# Mutating a helical minibinder against a periplasmic heavy metal sensor

The site on this periplasmic heavy metal sensor, from a Deltaproteobacteria bacterium, posed a problem of mixed chemistry. Its helices presented methionine, leucine and isoleucine among many lysines, arginines and glutamates, so a binder had to cover nonpolar surface without stranding the charges beside it. All structures and outcomes described here were computed, and none was measured.

Target sequence: MRLPTPARALTVAVLLVTASASAQLDGLKDTTPAERAKAQNAMMRSRLGLTDEQASRVAALNQKYAEKMEPVIKGSSGPLVKMREVKEIEQQKEAELKQVLSPEQFEKFLAAKDQMREELEQRIRKQRAAKTH

Starting binder: MSEELKELVEIARLEVIMLYEFKGLPANLALEIIEAKRFSGLSEEEKIEAKNELAKQVQKYVEEQEKAME

A model of the two together, with the target as the first chain:
Amino acid sequence: MRLPTPARALTVAVLLVTASASAQLDGLKDTTPAERAKAQNAMMRSRLGLTDEQASRVAALNQKYAEKMEPVIKGSSGPLVKMREVKEIEQQKEAELKQVLSPEQFEKFLAAKDQMREELEQRIRKQRAAKTH
Amino acid sequence: MSEELKELVEIARLEVIMLYEFKGLPANLALEIIEAKRFSGLSEEEKIEAKNELAKQVQKYVEEQEKAME
Repeated sequence: MRLPTPARALTVAVLLVTASASAQLDGLKDTTPAERAKAQNAMMRSRLGLTDEQASRVAALNQKYAEKMEPVIKGSSGPLVKMREVKEIEQQKEAELKQVLSPEQFEKFLAAKDQMREELEQRIRKQRAAKTH
Repeated sequence: MSEELKELVEIARLEVIMLYEFKGLPANLALEIIEAKRFSGLSEEEKIEAKNELAKQVQKYVEEQEKAME
């Protein structure tokens, strides 16, 4: 039995913290580009009401961009640098999605993202205001 | 967990969901990014607590989404 001293508990806690960042929970496993694309295909088909033709083209784009994401996911950059790289890849993907989706579908896609972003920004402002008081 | 910390975890959860849903990141990377972004100012005890709670909530969300796709 390892002793429960603060030093050993901290070592275990530090390892658990770093391991938690790497998905220690069973439901948060590493995924392949194909698995990620498949999940996005299903989500977009459901949310946007894609035709069969659009679903095929969206699937190709989701696979292409999941593959582009892989070096970022596997790379050694810090998390905030990875966030910036992901944003750049997403912008490229959105430009191509605009060519596949109808104007109404593309606006629906953007509106869902913007609604969540606005909710998030409102909560952050509330949190910051609470801290200053 | 304090109410302030609970709200920070909720903010983090929404950001993870945005990365997972709209950017197509694996949930484990999304967690890593958002934990670094949102929890860097917390005490070590608060970080452990917030990270555990966030991971639990995100796992629940991902499991619910996977079940809905079946």

The 70-residue binder had three helices. The first lay along the target's helical stretch from A112 to K131, the following loop and second helix met target I73, P79, M83 and V86, and the third touched the target near L28 and A42. Each design was made from, and compared with, the best so far, termed the incumbent. Below, residues belong to the binder unless assigned to the target.

## L25→V

L25, in the loop after helix 1, packed against target M69 and V86. With valine there, predicted binding was improved, and this design became the incumbent. V25 touched only target V86, while E32 gained a salt bridge to target K82 and K23 lost one to target E90. The shorter side chain may have let the neighbouring helix settle differently.

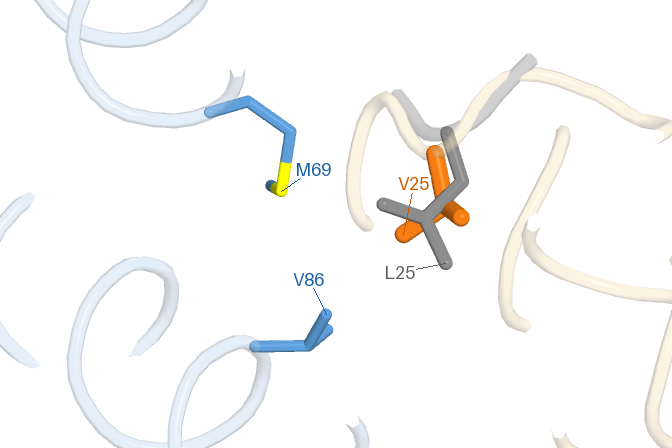
L25→V beside target M69 and V86, with the old side chain in gray, the new in orange and target residues in blue. These views use one predicted model apiece and draw its polar contacts as dashes; the text goes by what most predictions agree on, which may be fewer bonds.

## E7→D/F22→Y/I33→T/E63→A

In helix 1, E7 formed a salt bridge with target R123, and F22 lay against target A112, K113 and M116. I33 in helix 2 covered target K82 and M83, while E63 had no regular partner. The design ranked far lower in the prediction. Y22 kept its packing and added a hydrogen bond to target R47, but D7 lost the salt bridge and T33 retained only target M83. Shortening those two side chains plausibly contributed.

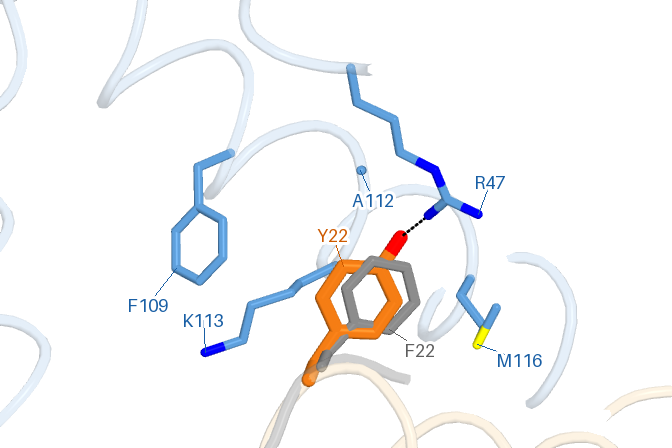
F22→Y among target R47, F109, A112, K113 and M116.

## G24→R/R38→K

G24 in the loop only grazed target R36, Q40 and M69, and R38 in helix 2 grazed target I124. The modelled interaction became much weaker. R24 packed against target Q40, K38 remained peripheral, and E21 lost its salt bridge to target R47. A large cation may have suited neither the turn nor the nearby arginines.

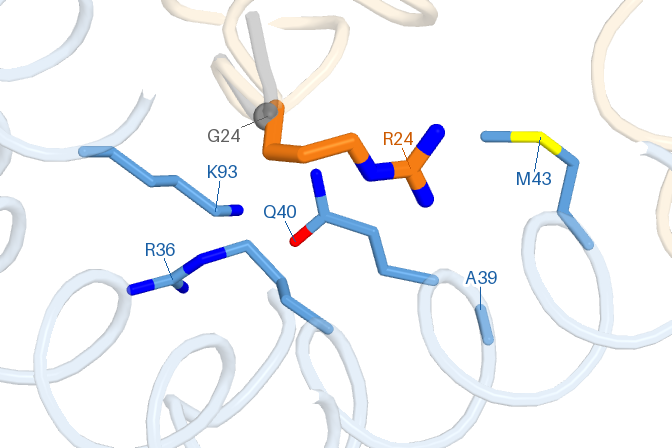
G24→R near target R36, A39, Q40, M43 and K93.

## E15→P/N28→S

E15 in helix 1 rested on target L120, and N28 in helix 2 hydrogen-bonded to target D30. Predicted binding was reduced. Both interactions faded, as did the salt bridges from E4 and E7 to target K131 and R123. Proline cannot donate a backbone hydrogen bond and may have distorted helix 1.

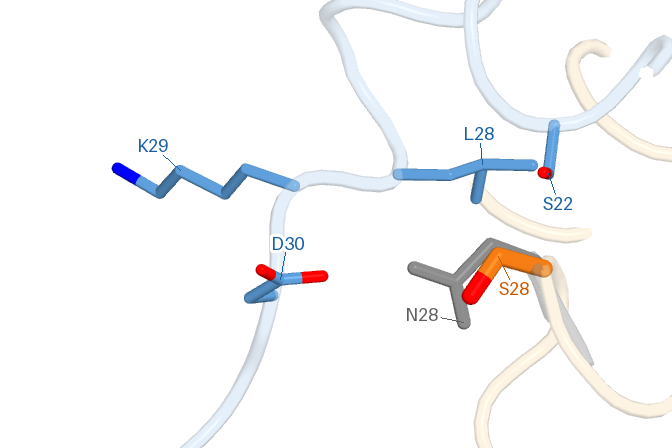
N28→S near target S22, L28, K29 and D30.

## V25→I

The loop residue V25 packed against target V86. Lengthening it by one carbon put the design far behind in the prediction. I25 touched the same residue, and the contacts offered no explanation for so large a drop.

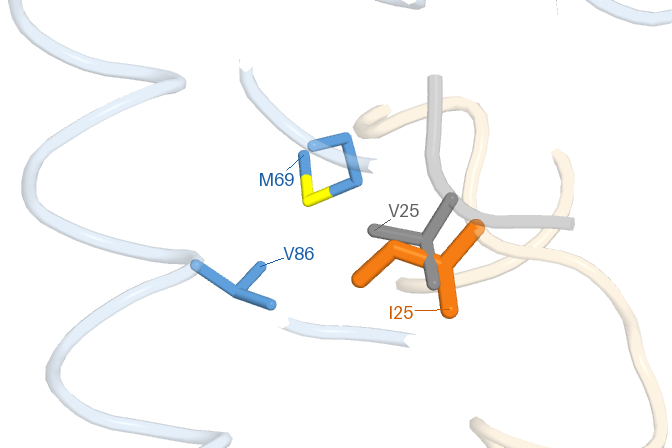
V25→I beside target M69 and V86.

## I11→F/F22→K/E32→S/Q59→S

I11 in helix 1 nestled among target L120, R123, I124 and Q127, and F22 covered target A112, K113 and M116. E32 paired with target K82, while Q59 in helix 3 hydrogen-bonded to the backbone of target A23. Predicted binding fell sharply, and the binder could not be placed reliably. Disturbing two nonpolar contacts of helix 1 at once was a possible cause.

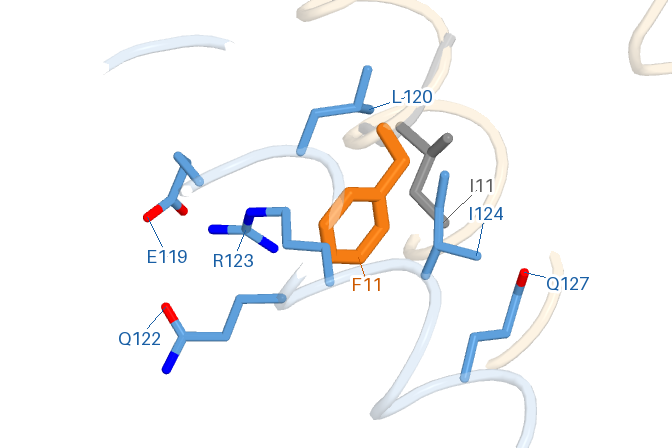
I11→F, superimposed on the incumbent's pose, with target E119, L120, Q122, R123, I124 and Q127.

## I11→T/F22→I/L29→M/I33→K

Besides I11 and F22, at their two patches along the target helix, this design altered L29, which touched target I73, and I33, which touched target K82 and M83. It ranked far lower, with no dependable modelled arrangement. The mutations probably removed too much fitted nonpolar surface, and K33 introduced a positive charge where isoleucine had faced a lysine.

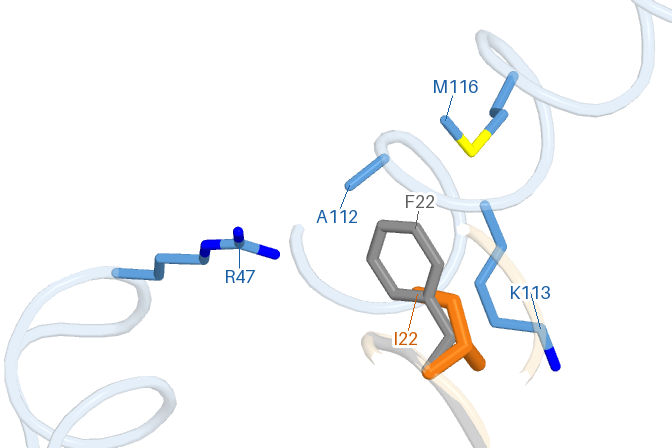
F22→I, overlaid on the incumbent's pose, with target R47, A112, K113 and M116.

## K23→H/P26→W/Q59→Y/M69→T

K23, at the end of helix 1, lay against target V86 and E90, and P26 in the loop against target R36 and I73. Q59 bonded to the backbone of target A23, and the binder's M69 brushed target A39. The modelled interaction weakened greatly. W26 added hydrogen bonds to target T31 and the backbone of target L28, but H23 left target V86, Y59 lost the backbone bond, and N28 parted from target D30. The new contacts may not have repaid the loss of proline's rigidity.

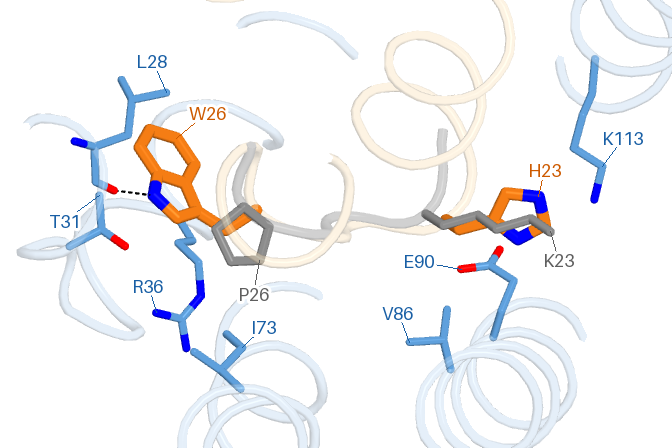
P26→W and K23→H with target L28, T31, R36, I73, V86, E90 and K113.

## I11→F/M18→E/F22→K/Q59→D

M18 packed against target M116 and R117, between the patches held by I11 and F22, while Q59 reached target A23 and G27. This design came out far behind in the prediction, and its position on the target was uncertain. Two new charges on the nonpolar face of helix 1 were probably costly to bury.

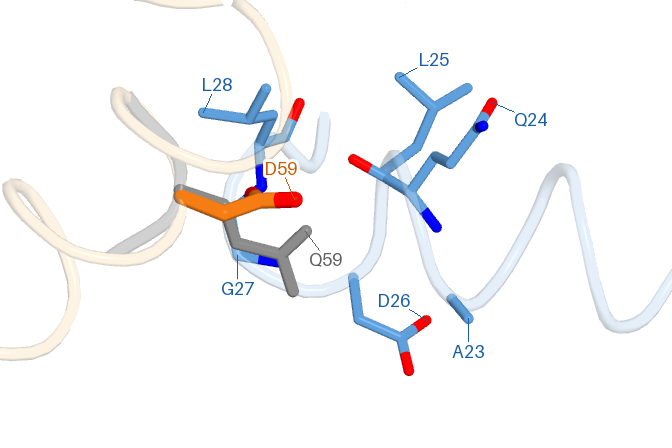
Q59→D, laid onto the incumbent's pose, with target A23, Q24, L25, D26, G27 and L28.

## K23→S/E70→Q

K23 packed against target V86 and E90 without a salt bridge, and the terminal E70 had no steady contact. Predicted binding was improved, making this the new incumbent. S23 hydrogen-bonded to target E90, and A55 gained contact with target L25, although E32 lost its salt bridge and F22 left target M116. A short hydroxyl may have served the glutamate better than a flexible lysine, but Q70, still without a partner, also altered the net charge.

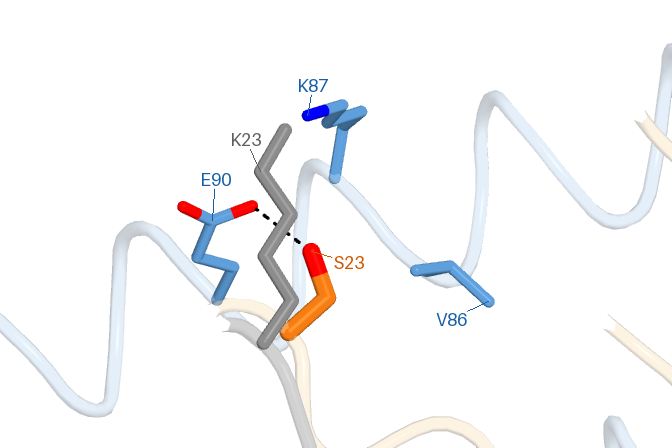
K23→S beside target V86, K87 and E90.

## E7→Y/V16→A/V25→I/N28→G

E7 paired with target R123, V16 had no regular target contact, V25 touched target M69 and V86, and N28 bonded to target D30. The design ranked higher in the prediction and was carried forward. Y7 packed against target R123 and Q127 and hydrogen-bonded to the arginine's backbone. G28 gave up the bond to target D30, but the backbones of G24 and A27 now bonded to target R36 and L28, respectively, perhaps because glycine allowed a closer approach. I25 kept valine's partners. Since V25→I alone had fared badly, its effect either depended on context or was outweighed here.

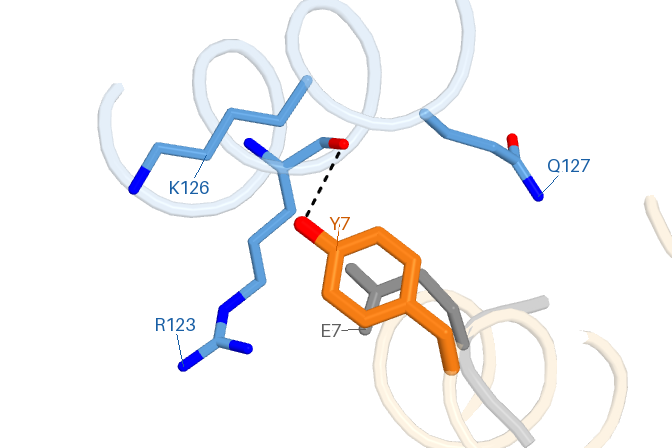
E7→Y with target R123, K126 and Q127.

## I11→K/F22→L

I11 contacted target R123, I124 and Q127, while F22 now lay against target F109, A112 and K113. Predicted binding was greatly reduced, and the binder shifted. K11 made only glancing contact, and L22 packed against target K113 alone, with a backbone hydrogen bond to target Q40. Helix 1 appeared to have lost its grip at both ends.

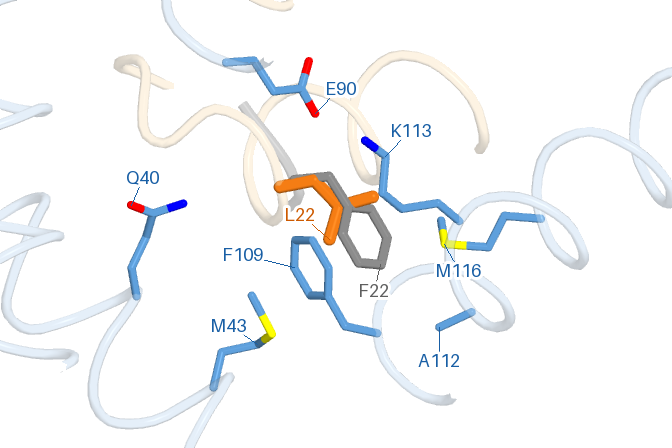
F22→L among target Q40, M43, E90, F109, A112, K113 and M116.

## I11→L/E15→I

I11 sat against target R123, I124 and Q127, and E15, one turn along, against target L120. The design fell far behind in the prediction and yielded no trustworthy placement. Both replacements were nonpolar, suggesting that hydrophobicity alone was insufficient: isoleucine's shape at position 11, the glutamate at 15, or both may have mattered.

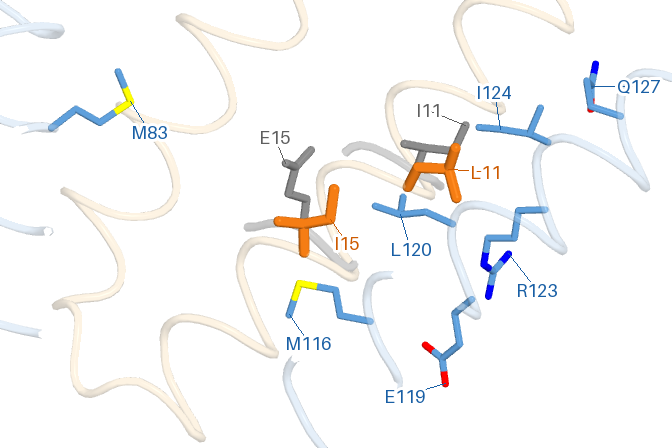
I11→L and E15→I with target M83, M116, E119, L120, R123, I124 and Q127.

## M18→K/K37→W

M18 covered target M116 and R117, and K37 in helix 2 touched target M83. The modelled interaction became weaker. W37 kept the same partner, but K18 moved to target K113 and lay close to the like charge of target R117, while Y7 lost its hold on target R123. Repulsion and lost methionine packing were plausible causes.

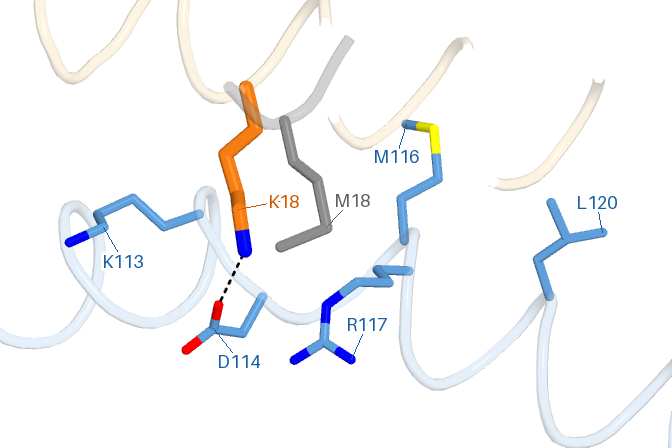
M18→K near target K113, D114, M116, R117 and L120.

## I25→L/E32→Y

I25 packed against target M69 and V86, and E32 now formed a salt bridge with target K29. This design ranked lower in the prediction. L25 kept both partners, and Y32 traded the salt bridge for packing on target P79 and K82. A27 lost its backbone bond to target L28, and F22 exchanged target F109 for M116. The lost polar interactions may have outweighed the added packing.

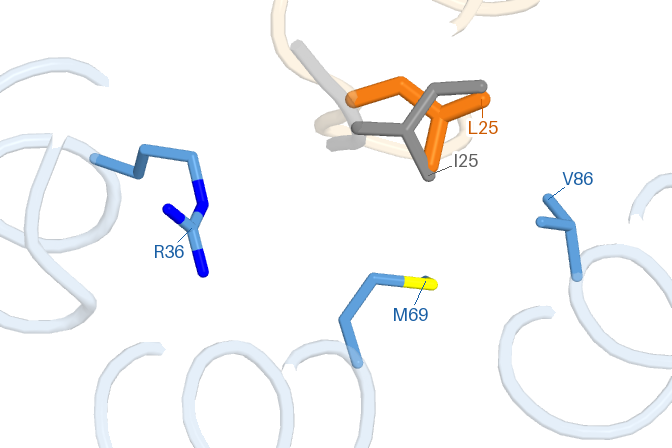
I25→L with target R36, M69 and V86.

## L14→E/A36→I

L14 in helix 1 lay against target E119, L120 and R123, and A36 in helix 2 against target P79. Predicted binding dropped steeply. E14 formed a salt bridge with target R123 and I36 reached target L80, but leucine's packing disappeared, along with the backbone bond made by Y7 and the contact of I17 with target M116. The ion pair seemed a poor exchange, though the bulkier I36 may also have displaced the binder.

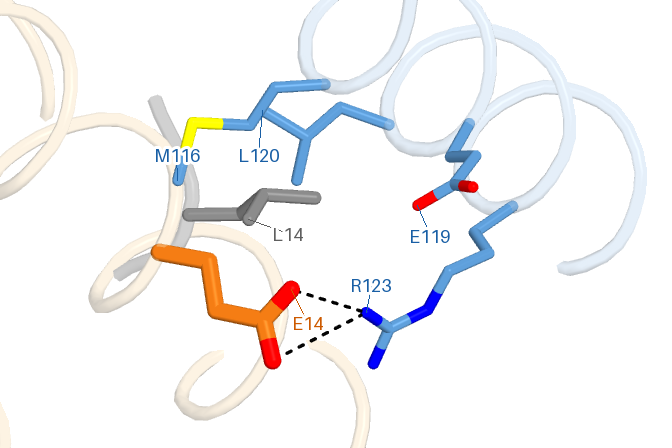
L14→E with target M116, E119, L120 and R123.

## Y7→E/I33→L

Y7 packed against target R123 and Q127 and bonded to the arginine's backbone, while I33 covered target P79, K82 and M83. The design came out behind in the prediction. L33 kept the same partners. E7 paired with target R123, but E10 lost its own bridge to that residue and lay near target E119, like charge against like. The two binder glutamates may have competed for one arginine.

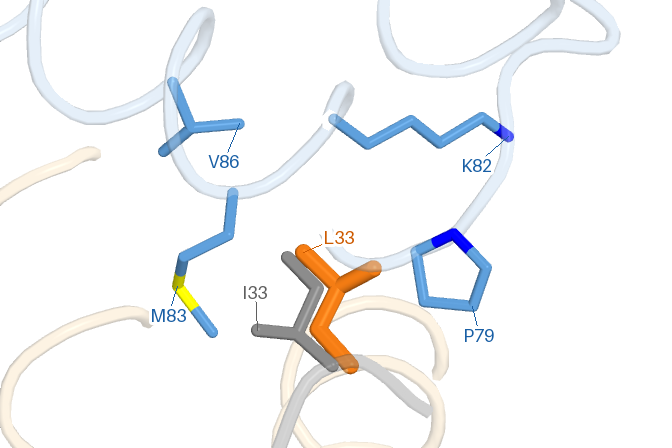
I33→L with target P79, K82, M83 and V86.

## The resulting binder and the demands of the site

The best design carried E7→Y/V16→A/K23→S/L25→I/N28→G/E70→Q. It ranked far above the starting binder in the prediction, with a confidently modelled interface.

Final binder: MSEELKYLVEIARLEAIMLYEFSGIPAGLALEIIEAKRFSGLSEEEKIEAKNELAKQVQKYVEEQEKAMQ

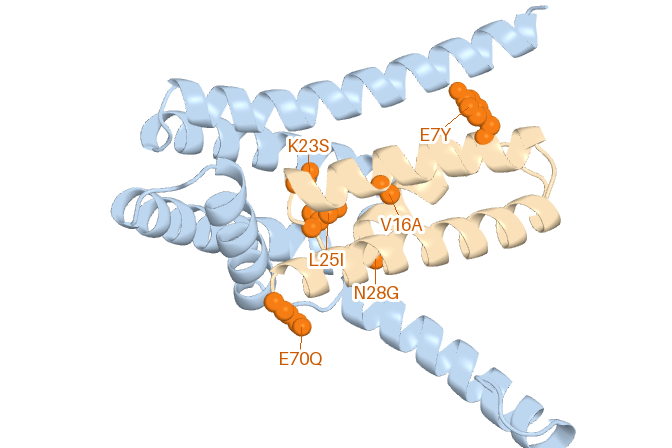
The whole final complex, with the target in pale blue, the binder in pale orange and the side chains that differ from the start as orange spheres.

Most mutations were made in groups, so preferences at single positions remained inferences. The predictions favored a nonpolar stripe of I11, L14, M18 and F22 along helix 1, covering the target from F109 to Q127. Every design that replaced I11 or F22 ranked far lower, even with similar side chains. Around this stripe they favored tyrosine at position 7, glutamates at 10 and 21 for target R123 and R47, and a small hydrogen-bond donor at 23 for target E90.

In the loop and helix 2, the predictions favored glycines at 24 and 28, proline at 26, and isoleucine at 33 over target P79, K82 and M83. Position 25 suited a branched nonpolar residue against target V86: valine led in the isolated comparisons, and isoleucine succeeded only alongside other mutations. They disfavored charges within the nonpolar stripe, cations beside target arginines, proline inside helix 1, and new contacts bought at the cost of established packing or backbone hydrogen bonds.